The starting design is a 64-residue minibinder with four helices. It rests mainly by its fourth helix against a loop-rich patch of the target, a DUF4183 domain-containing protein from Paenibacillus.

Target: MPIPLPIPVPIPPGPGARSVTVVLNGGPRYPFVTQAYRVPFRPGLTVAEALAFTGAVRFGPSGNIVSVGGVFVGGNQVPYALRLNGRTVPLSLLYAPLQPGDTVEIQLF

Starting design: DKSFFEQLVEEAIRQGRSPSVRERFLRYLEENGLDSSFLRSANTSPKDQRVLRVLADVFLKEEQ

In silico complex, binder last:
């Protein structure tokens, strides 16, 4: 929903809302990338969709990640890791569904 | 007591996979950096159980 200008909008009910956390971690080299996002949960939400929700992760035509926060990654460019709940996981998990309370992280090196 | 890893293996076998799925899944996990102490722990945390569940689901789907 677009955010309405100057008219107050009722705040949706907060504490019952289900979400996934996405962390972009630029490390010491790219501190301007570092930010956390709360992504609203829906059944079937995938790792890739949660990353896309941030607006800061760009995907190529084959579904691979090509940039994070404006930093080009992969191939011979900036290396990165995908993590789920603090554990490094393979990129095939990009299509895996999430659950409320999951944390997805991209760590740049 | 039965580790969460062994529970996932038993579930896969009940769903029709051969018993060899245990060794194949173990190899998959080790190739992705999950060490044997993590796999044998009787006290796998809920967050780690979640990671193992997702990895199992992806592994089994890719084998189809």
């Amino acid at each position: 929903m677009p955010i309405p200008l100057p008219i107050p909008v009722p705040i949706p009910p907060g504490p019952g809302a289900r979400s996934v956390t996405v962390v972009l971690n630029g490390g010491p080299r790219y501190p301007f990338v570092t930010q956390a996002y709360r992504v609203p949960f829906r059944p079937g939400l995938t790792v890739a969709e949660a990353l896309a929700f941030t607006g800061a992760v760009r995907f190529g035509p084959s579904g691979n990640i090509v940039s994070v926060g404006g930093v080009f990654v992969g191939g011979n460019q900036v290396p990165y890791a995908l993590r789920l709940n603090g554990r490094t996981v393979p990129l095939s998990l990009l299509y895996a569904p999430l659950q409320p309370g999951d944390t997805v992280e991209i760590q740049l090196f | 007591d039965k580790s969460f890893f062994e529970q996932l293996v038993e579930e896969a076998i009940r769903q029709g996979r051969s018993p060899s799925v245990r060794e194949r899944f173990l190899r998959y996990l080790e190739e992705n950096g999950l060490d044997s102490s993590f796999l044998r722990s009787a006290n796998t945390s809920p967050k780690d159980q979640r990671v193992l569940r997702v990895l199992a689901d992806v592994f089994l789907k890719e084998e189809q």

The binder's Val51, Val54, Leu55 and Val58 cover a nonpolar patch formed by target Leu84, Pro90 and Leu93. Binder Leu34, Phe38 and Asp48 gather around target Arg87, while binder Arg50 reaches target Asp102. All structures here are computed, and each outcome reflects a model's assessment of the interface rather than a measurement. Replacements are always in the binder, and the starting design is the first lead.

What does Asp48Glu + Val58Ile do? In the fourth helix, Asp48 forms a salt bridge with target Arg87, and Val58 lies against target Leu93. The variant is predicted to diminish binding sharply and has no reliable placement on the target. Each side chain gains only one carbon, so the fit may be tight at either site.

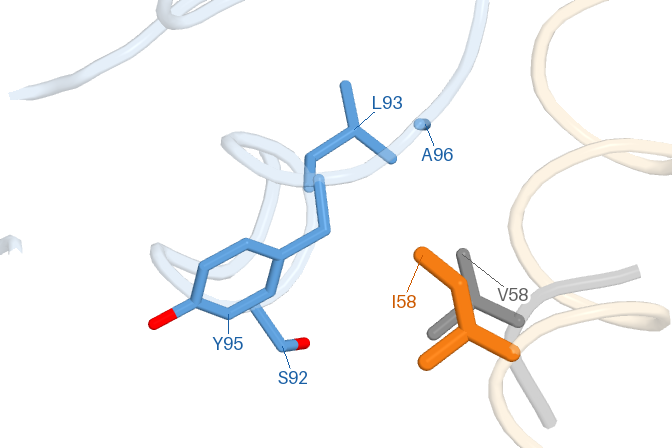
Val58Ile near target Ser92, Leu93, Tyr95 and Ala96, with the old side chain gray, the new one orange and the target's residues blue. These views use one predicted model apiece and draw its polar contacts as dashes; the text counts only contacts that most of the models share.

How does Ser45Asn + Arg50Asn fare? Ser45, in a loop, has no stable contact. Arg50 pairs with target Asp102, touches Gln99 and hydrogen-bonds to the Pro97 backbone. This pair is predicted to boost binding and becomes the current lead. Asn50 still touches target Gln99 and hydrogen-bonds to Asp102, Asn45 stays free, and binder Val54 loses target Leu84. These contacts do not explain the gain.

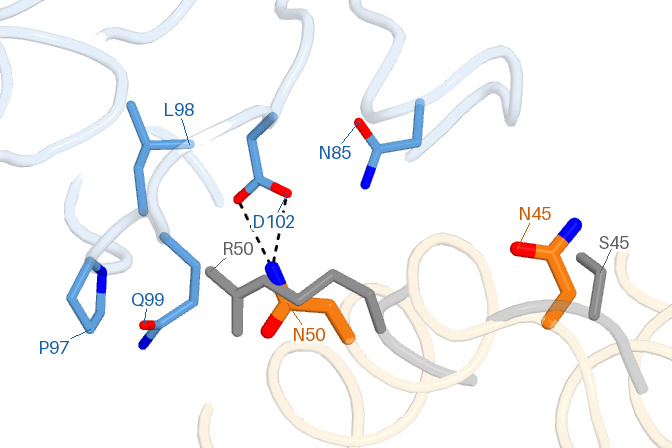
Arg50Asn + Ser45Asn, with target Asn85, Pro97, Gln99 and Asp102.

What follows from Phe38Ala? Phe38, in the third helix, lies against target Arg87. Predicted binding is greatly diminished. Alanine only grazes the arginine, probably because a methyl group cannot replace the broad face that an aromatic ring offers a flat, charged group.

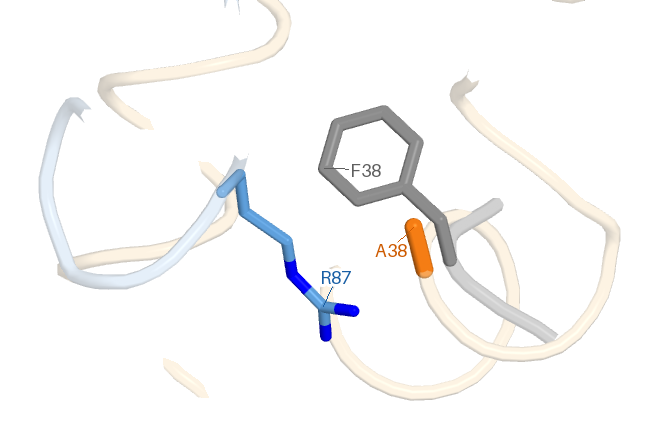
Phe38Ala beside target Arg87.

What about Lys61Leu + Glu62Ile, near the binder's end? In the current lead, Lys61 has no lasting contact and Glu62 hydrogen-bonds to target Ser92. The pair is predicted to diminish binding severely, leaving the placement uncertain. Isoleucine's side chain cannot make that bond, and two nonpolar groups may suit this edge poorly.

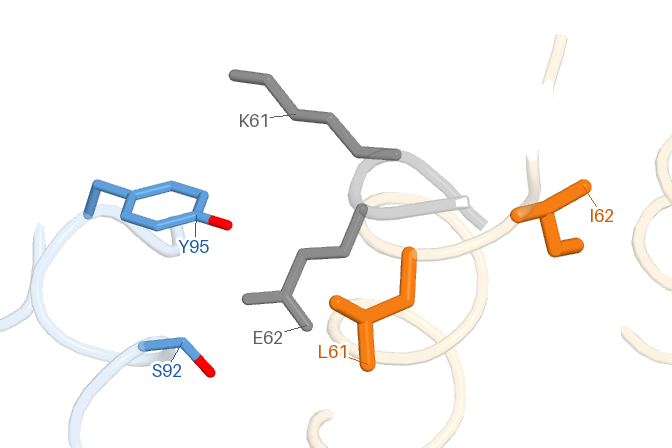
Glu62Ile + Lys61Leu, overlaid on the earlier pose, with target Ser92 and Tyr95.

How does Glu10Asp + Leu34Phe compare? Glu10, in the first helix, makes no regular contact, while Leu34 reaches target Arg87 from a loop. The model predicts a boost to binding, and both are carried forward. Phe34 brushes target Arg87, Thr88 and Val89, Asp10 remains uninvolved, and binder Val54 regains target Leu84. The ring's wider reach may help, though it is not tested alone.

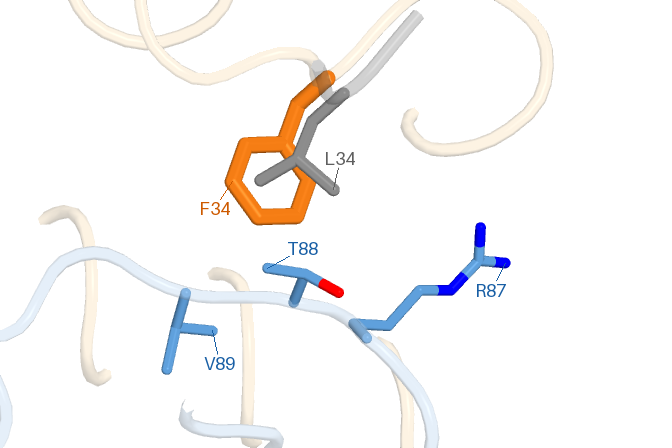
Leu34Phe with target Arg87, Thr88 and Val89.

What happens with Asp57Leu? Asp57 sits in the fourth helix without a steady partner. This replacement is predicted to boost binding and joins the current lead. Leu57 settles against target Pro97, whose nonpolar ring plausibly suits a hydrocarbon neighbor better than a carboxylate.

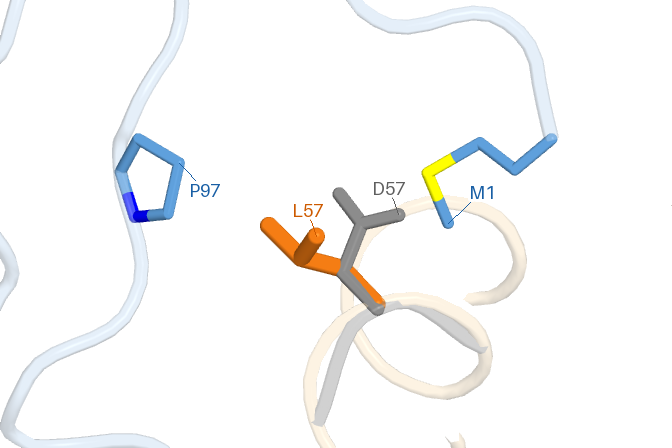
Asp57Leu near target Met1 and Pro97.

Where does Tyr28Ile + Leu55Arg take the design? Tyr28, in the second helix, skims target Pro90, Ser92 and Leu93, and Leu55 presses on Pro90 and Leu93. Binding is predicted to diminish steeply, with no dependable arrangement of the complex. A charge in the nonpolar patch is a likely cause, although losing the tyrosine may contribute.

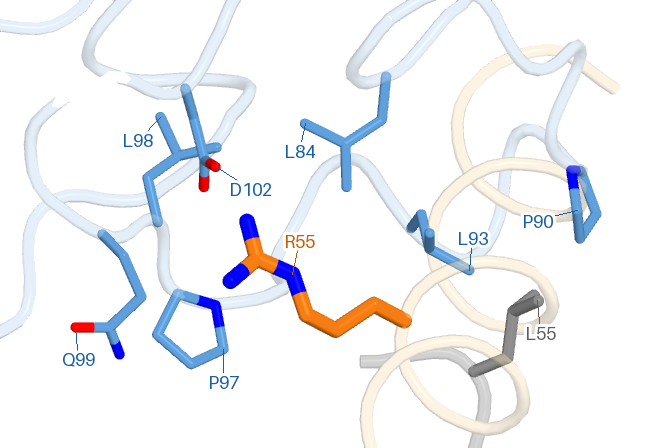
Leu55Arg, overlaid on the earlier pose, among target residues including Leu84, Pro90 and Leu93.

What comes of Ala12Asn + Phe38Leu? Ala12, in the first helix, has no stable contact, and Phe38 covers target Arg87. The variant is predicted to diminish binding. Leu38 still meets the arginine and Asn12 finds no partner. Leucine may be only a partial substitute for the ring, but the two effects cannot be separated.

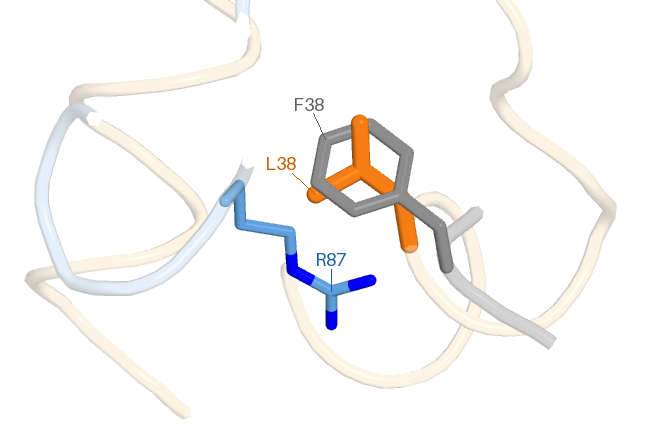
Phe38Leu beside target Arg87.

And Ala12Phe + Arg53Val? Neither Ala12 nor Arg53, in the fourth helix, holds a steady contact. The prediction is of greatly diminished binding. Neither new residue engages the target, but the binder shifts, parting its Leu55 from target Leu93 and its Val58 from target Ser92. The replacements may disturb the binder's own packing or helices.

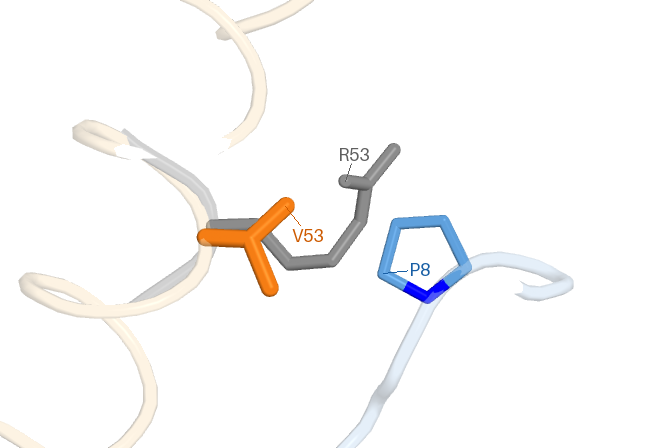
Arg53Val near target Pro8, with the old binder overlaid on the new pose.

What is the effect of Phe4Ile + Val54Ala? Phe4, in the first helix, has no consistent contact, while Val54 lies against target Leu84 and Leu93. Together they are predicted to boost binding, giving a new lead. Ile4 stays off the target, and Ala54 lightly touches Leu84, Leu93 and Ala96. A smaller side chain might let the helix seat more comfortably, though Ile4 could also matter.

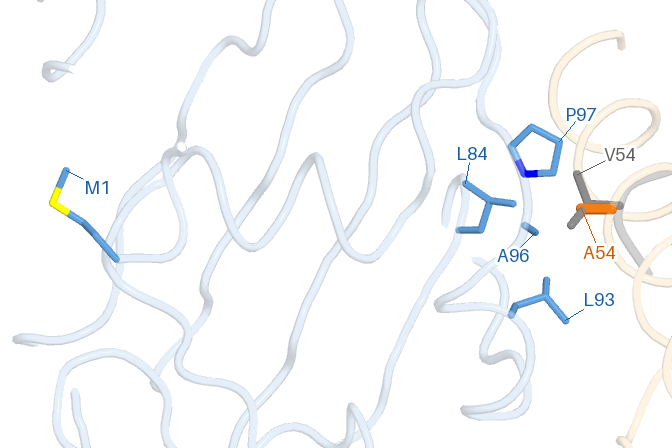
Val54Ala among target Leu84, Leu93, Ala96 and Pro97.

How does the design respond to Lys47Met? Lys47, early in the fourth helix, touches target Asn85, bonds to it through the backbone, and hydrogen-bonds to the backbone of target Gly101. Predicted binding diminishes drastically. Met47 only grazes target Arg87, which loses both binder Phe38 and its salt bridge with binder Asp48. Asp48 turns to target Asn85, and binder Val51 loses that residue. Lysine's amino group, which methionine lacks, probably helps hold this region in register.

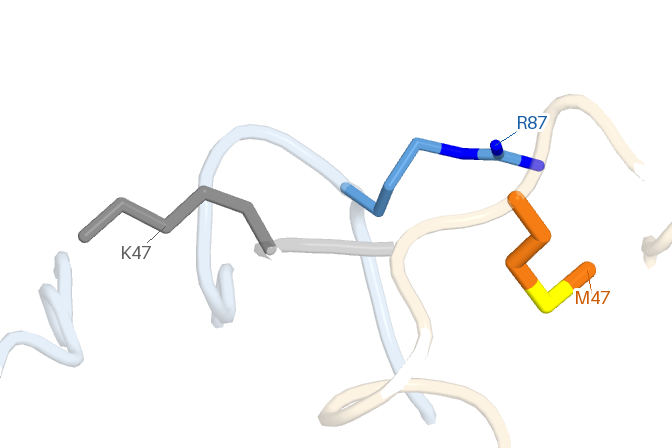
Lys47Met near target Arg87, with the old binder overlaid on the new pose.

What does Glu23Asp + Asn43Asp bring? These residues, in the second and third helices, have no steady target partners. Binding is predicted to be essentially unchanged, so the current lead stays. Neither aspartate engages the target, consistent with modest polar changes outside the interface.

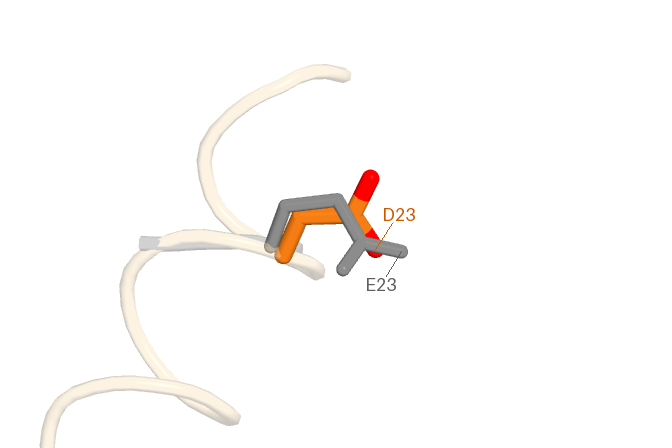
Glu23Asp, with no target residue close enough to draw.

What results from Val51Trp? Val51 sits amid target Leu84, Asn85 and Arg87. The replacement is predicted to diminish binding heavily, and no convincing complex emerges. Tryptophan is probably too bulky for this enclosed position.

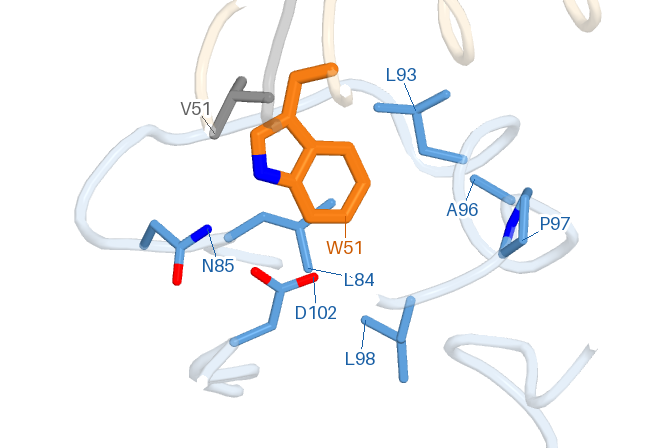
Val51Trp among target residues including Leu84, Asn85 and Leu93.

How about Tyr28Trp + Leu57Met? Tyr28 skims target Pro90, Ser92 and Leu93, and Leu57 rests on target Pro97. Predicted binding holds about level, and neither is kept. Trp28 lies against target Pro90, Met57 retains Pro97, and binder Ala54 closes on target Leu93. Both sites seem to accept a chemically similar substitute.

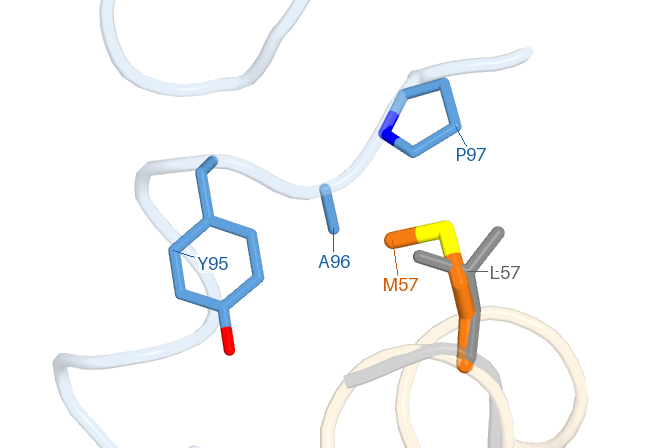
Leu57Met with target Tyr95, Ala96 and Pro97.

What does Phe34Tyr + Phe38Asn change? Both phenylalanines lie against target Arg87 in the current lead. The pair is predicted to diminish binding. Tyr34 has no stable contact, while Asn38 hydrogen-bonds to the arginine. That bond apparently does not make up for the lost cover of two rings.

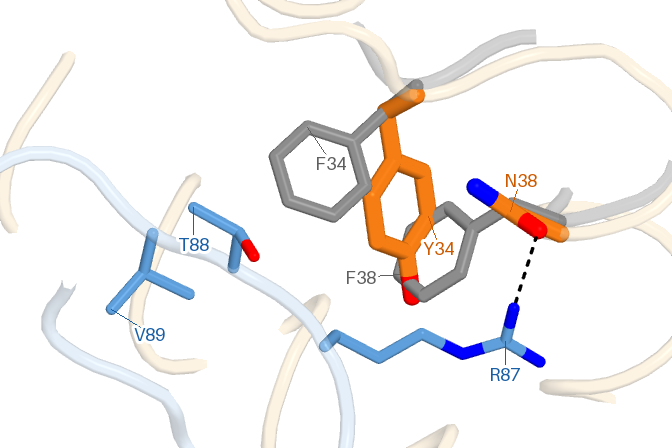
Phe34Tyr + Phe38Asn with target Arg87, Thr88 and Val89.

What if two starting residues return, in Phe34Leu + Ala54Val? Phe34 rests on target Arg87, and Ala54 lightly touches target Leu84, Leu93 and Ala96. Diminished binding is the prediction. Leu34 still meets the arginine, and Val54 presses on Leu93. This agrees with the earlier gains involving these positions, without showing which matters more.

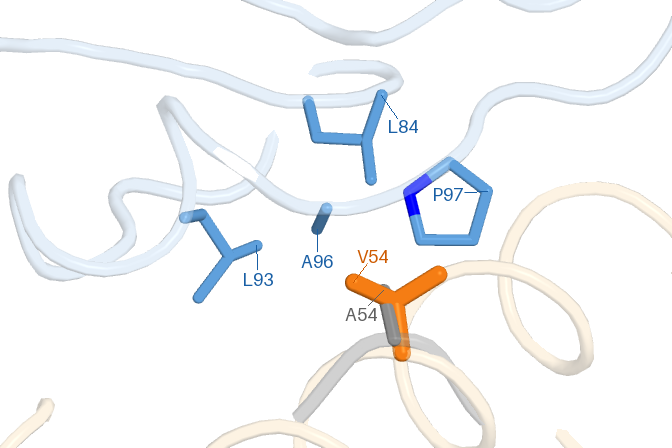
Ala54Val among target Leu84, Leu93, Ala96 and Pro97.

How does Glu6Asp + Asn50Arg turn out? Glu6, in the first helix, has no regular contact, while Asn50 touches target Gln99 and hydrogen-bonds to Asp102. The variant is predicted to leave binding much the same and is not adopted. Asp6 stays free, and Arg50 recovers its salt bridge with target Asp102 and its bond to the Pro97 backbone. Either polar residue seems to serve here, which cautions against crediting Asn50 for the earlier gain.

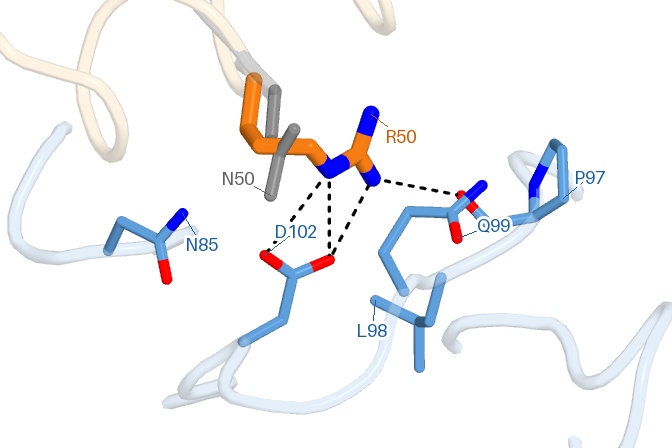
Asn50Arg with target Asn85, Pro97, Gln99 and Asp102.

The best design overall carries Phe4Ile + Glu10Asp + Leu34Phe + Ser45Asn + Arg50Asn + Val54Ala + Asp57Leu. It is predicted to boost binding greatly over the start, with a confidently modelled interface.

Final design: DKSIFEQLVDEAIRQGRSPSVRERFLRYLEENGFDSSFLRSANTNPKDQNVLRALALVFLKEEQ

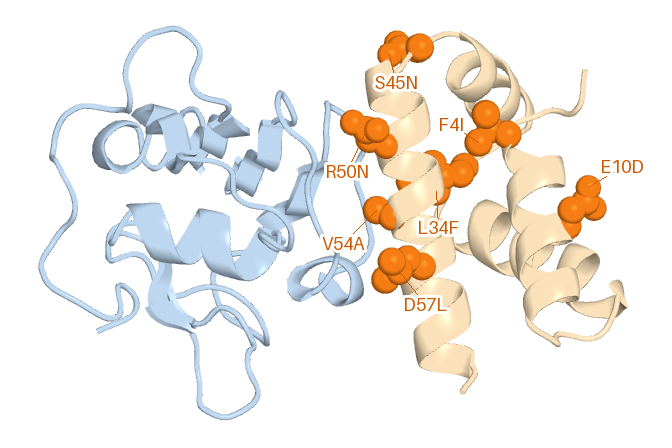
The whole final complex, with the target pale blue, the binder pale orange and side chains that differ from the start as orange spheres.

For this target, the predictions favor a closely fitted nonpolar helix face over its Leu84, Pro90 and Leu93. On the binder, that means compact Val51, small Ala54, and Leu55 and Val58, with leucine or methionine at 57 to meet target Pro97. Target Arg87 is best served by binder Phe38, probably helped by Phe34, and by a salt bridge from Asp48. At the polar edge, the predictions favor binder Lys47 for target Asn85 and Gly101, and asparagine or arginine at 50 for target Asp102. They argue against bulk at binder position 51, a small side chain at 38 and methionine at 47. Less certainly, since these replacements came in pairs, they discourage charge at 55, longer side chains at 48 and 58, and nonpolar residues at 61 and 62.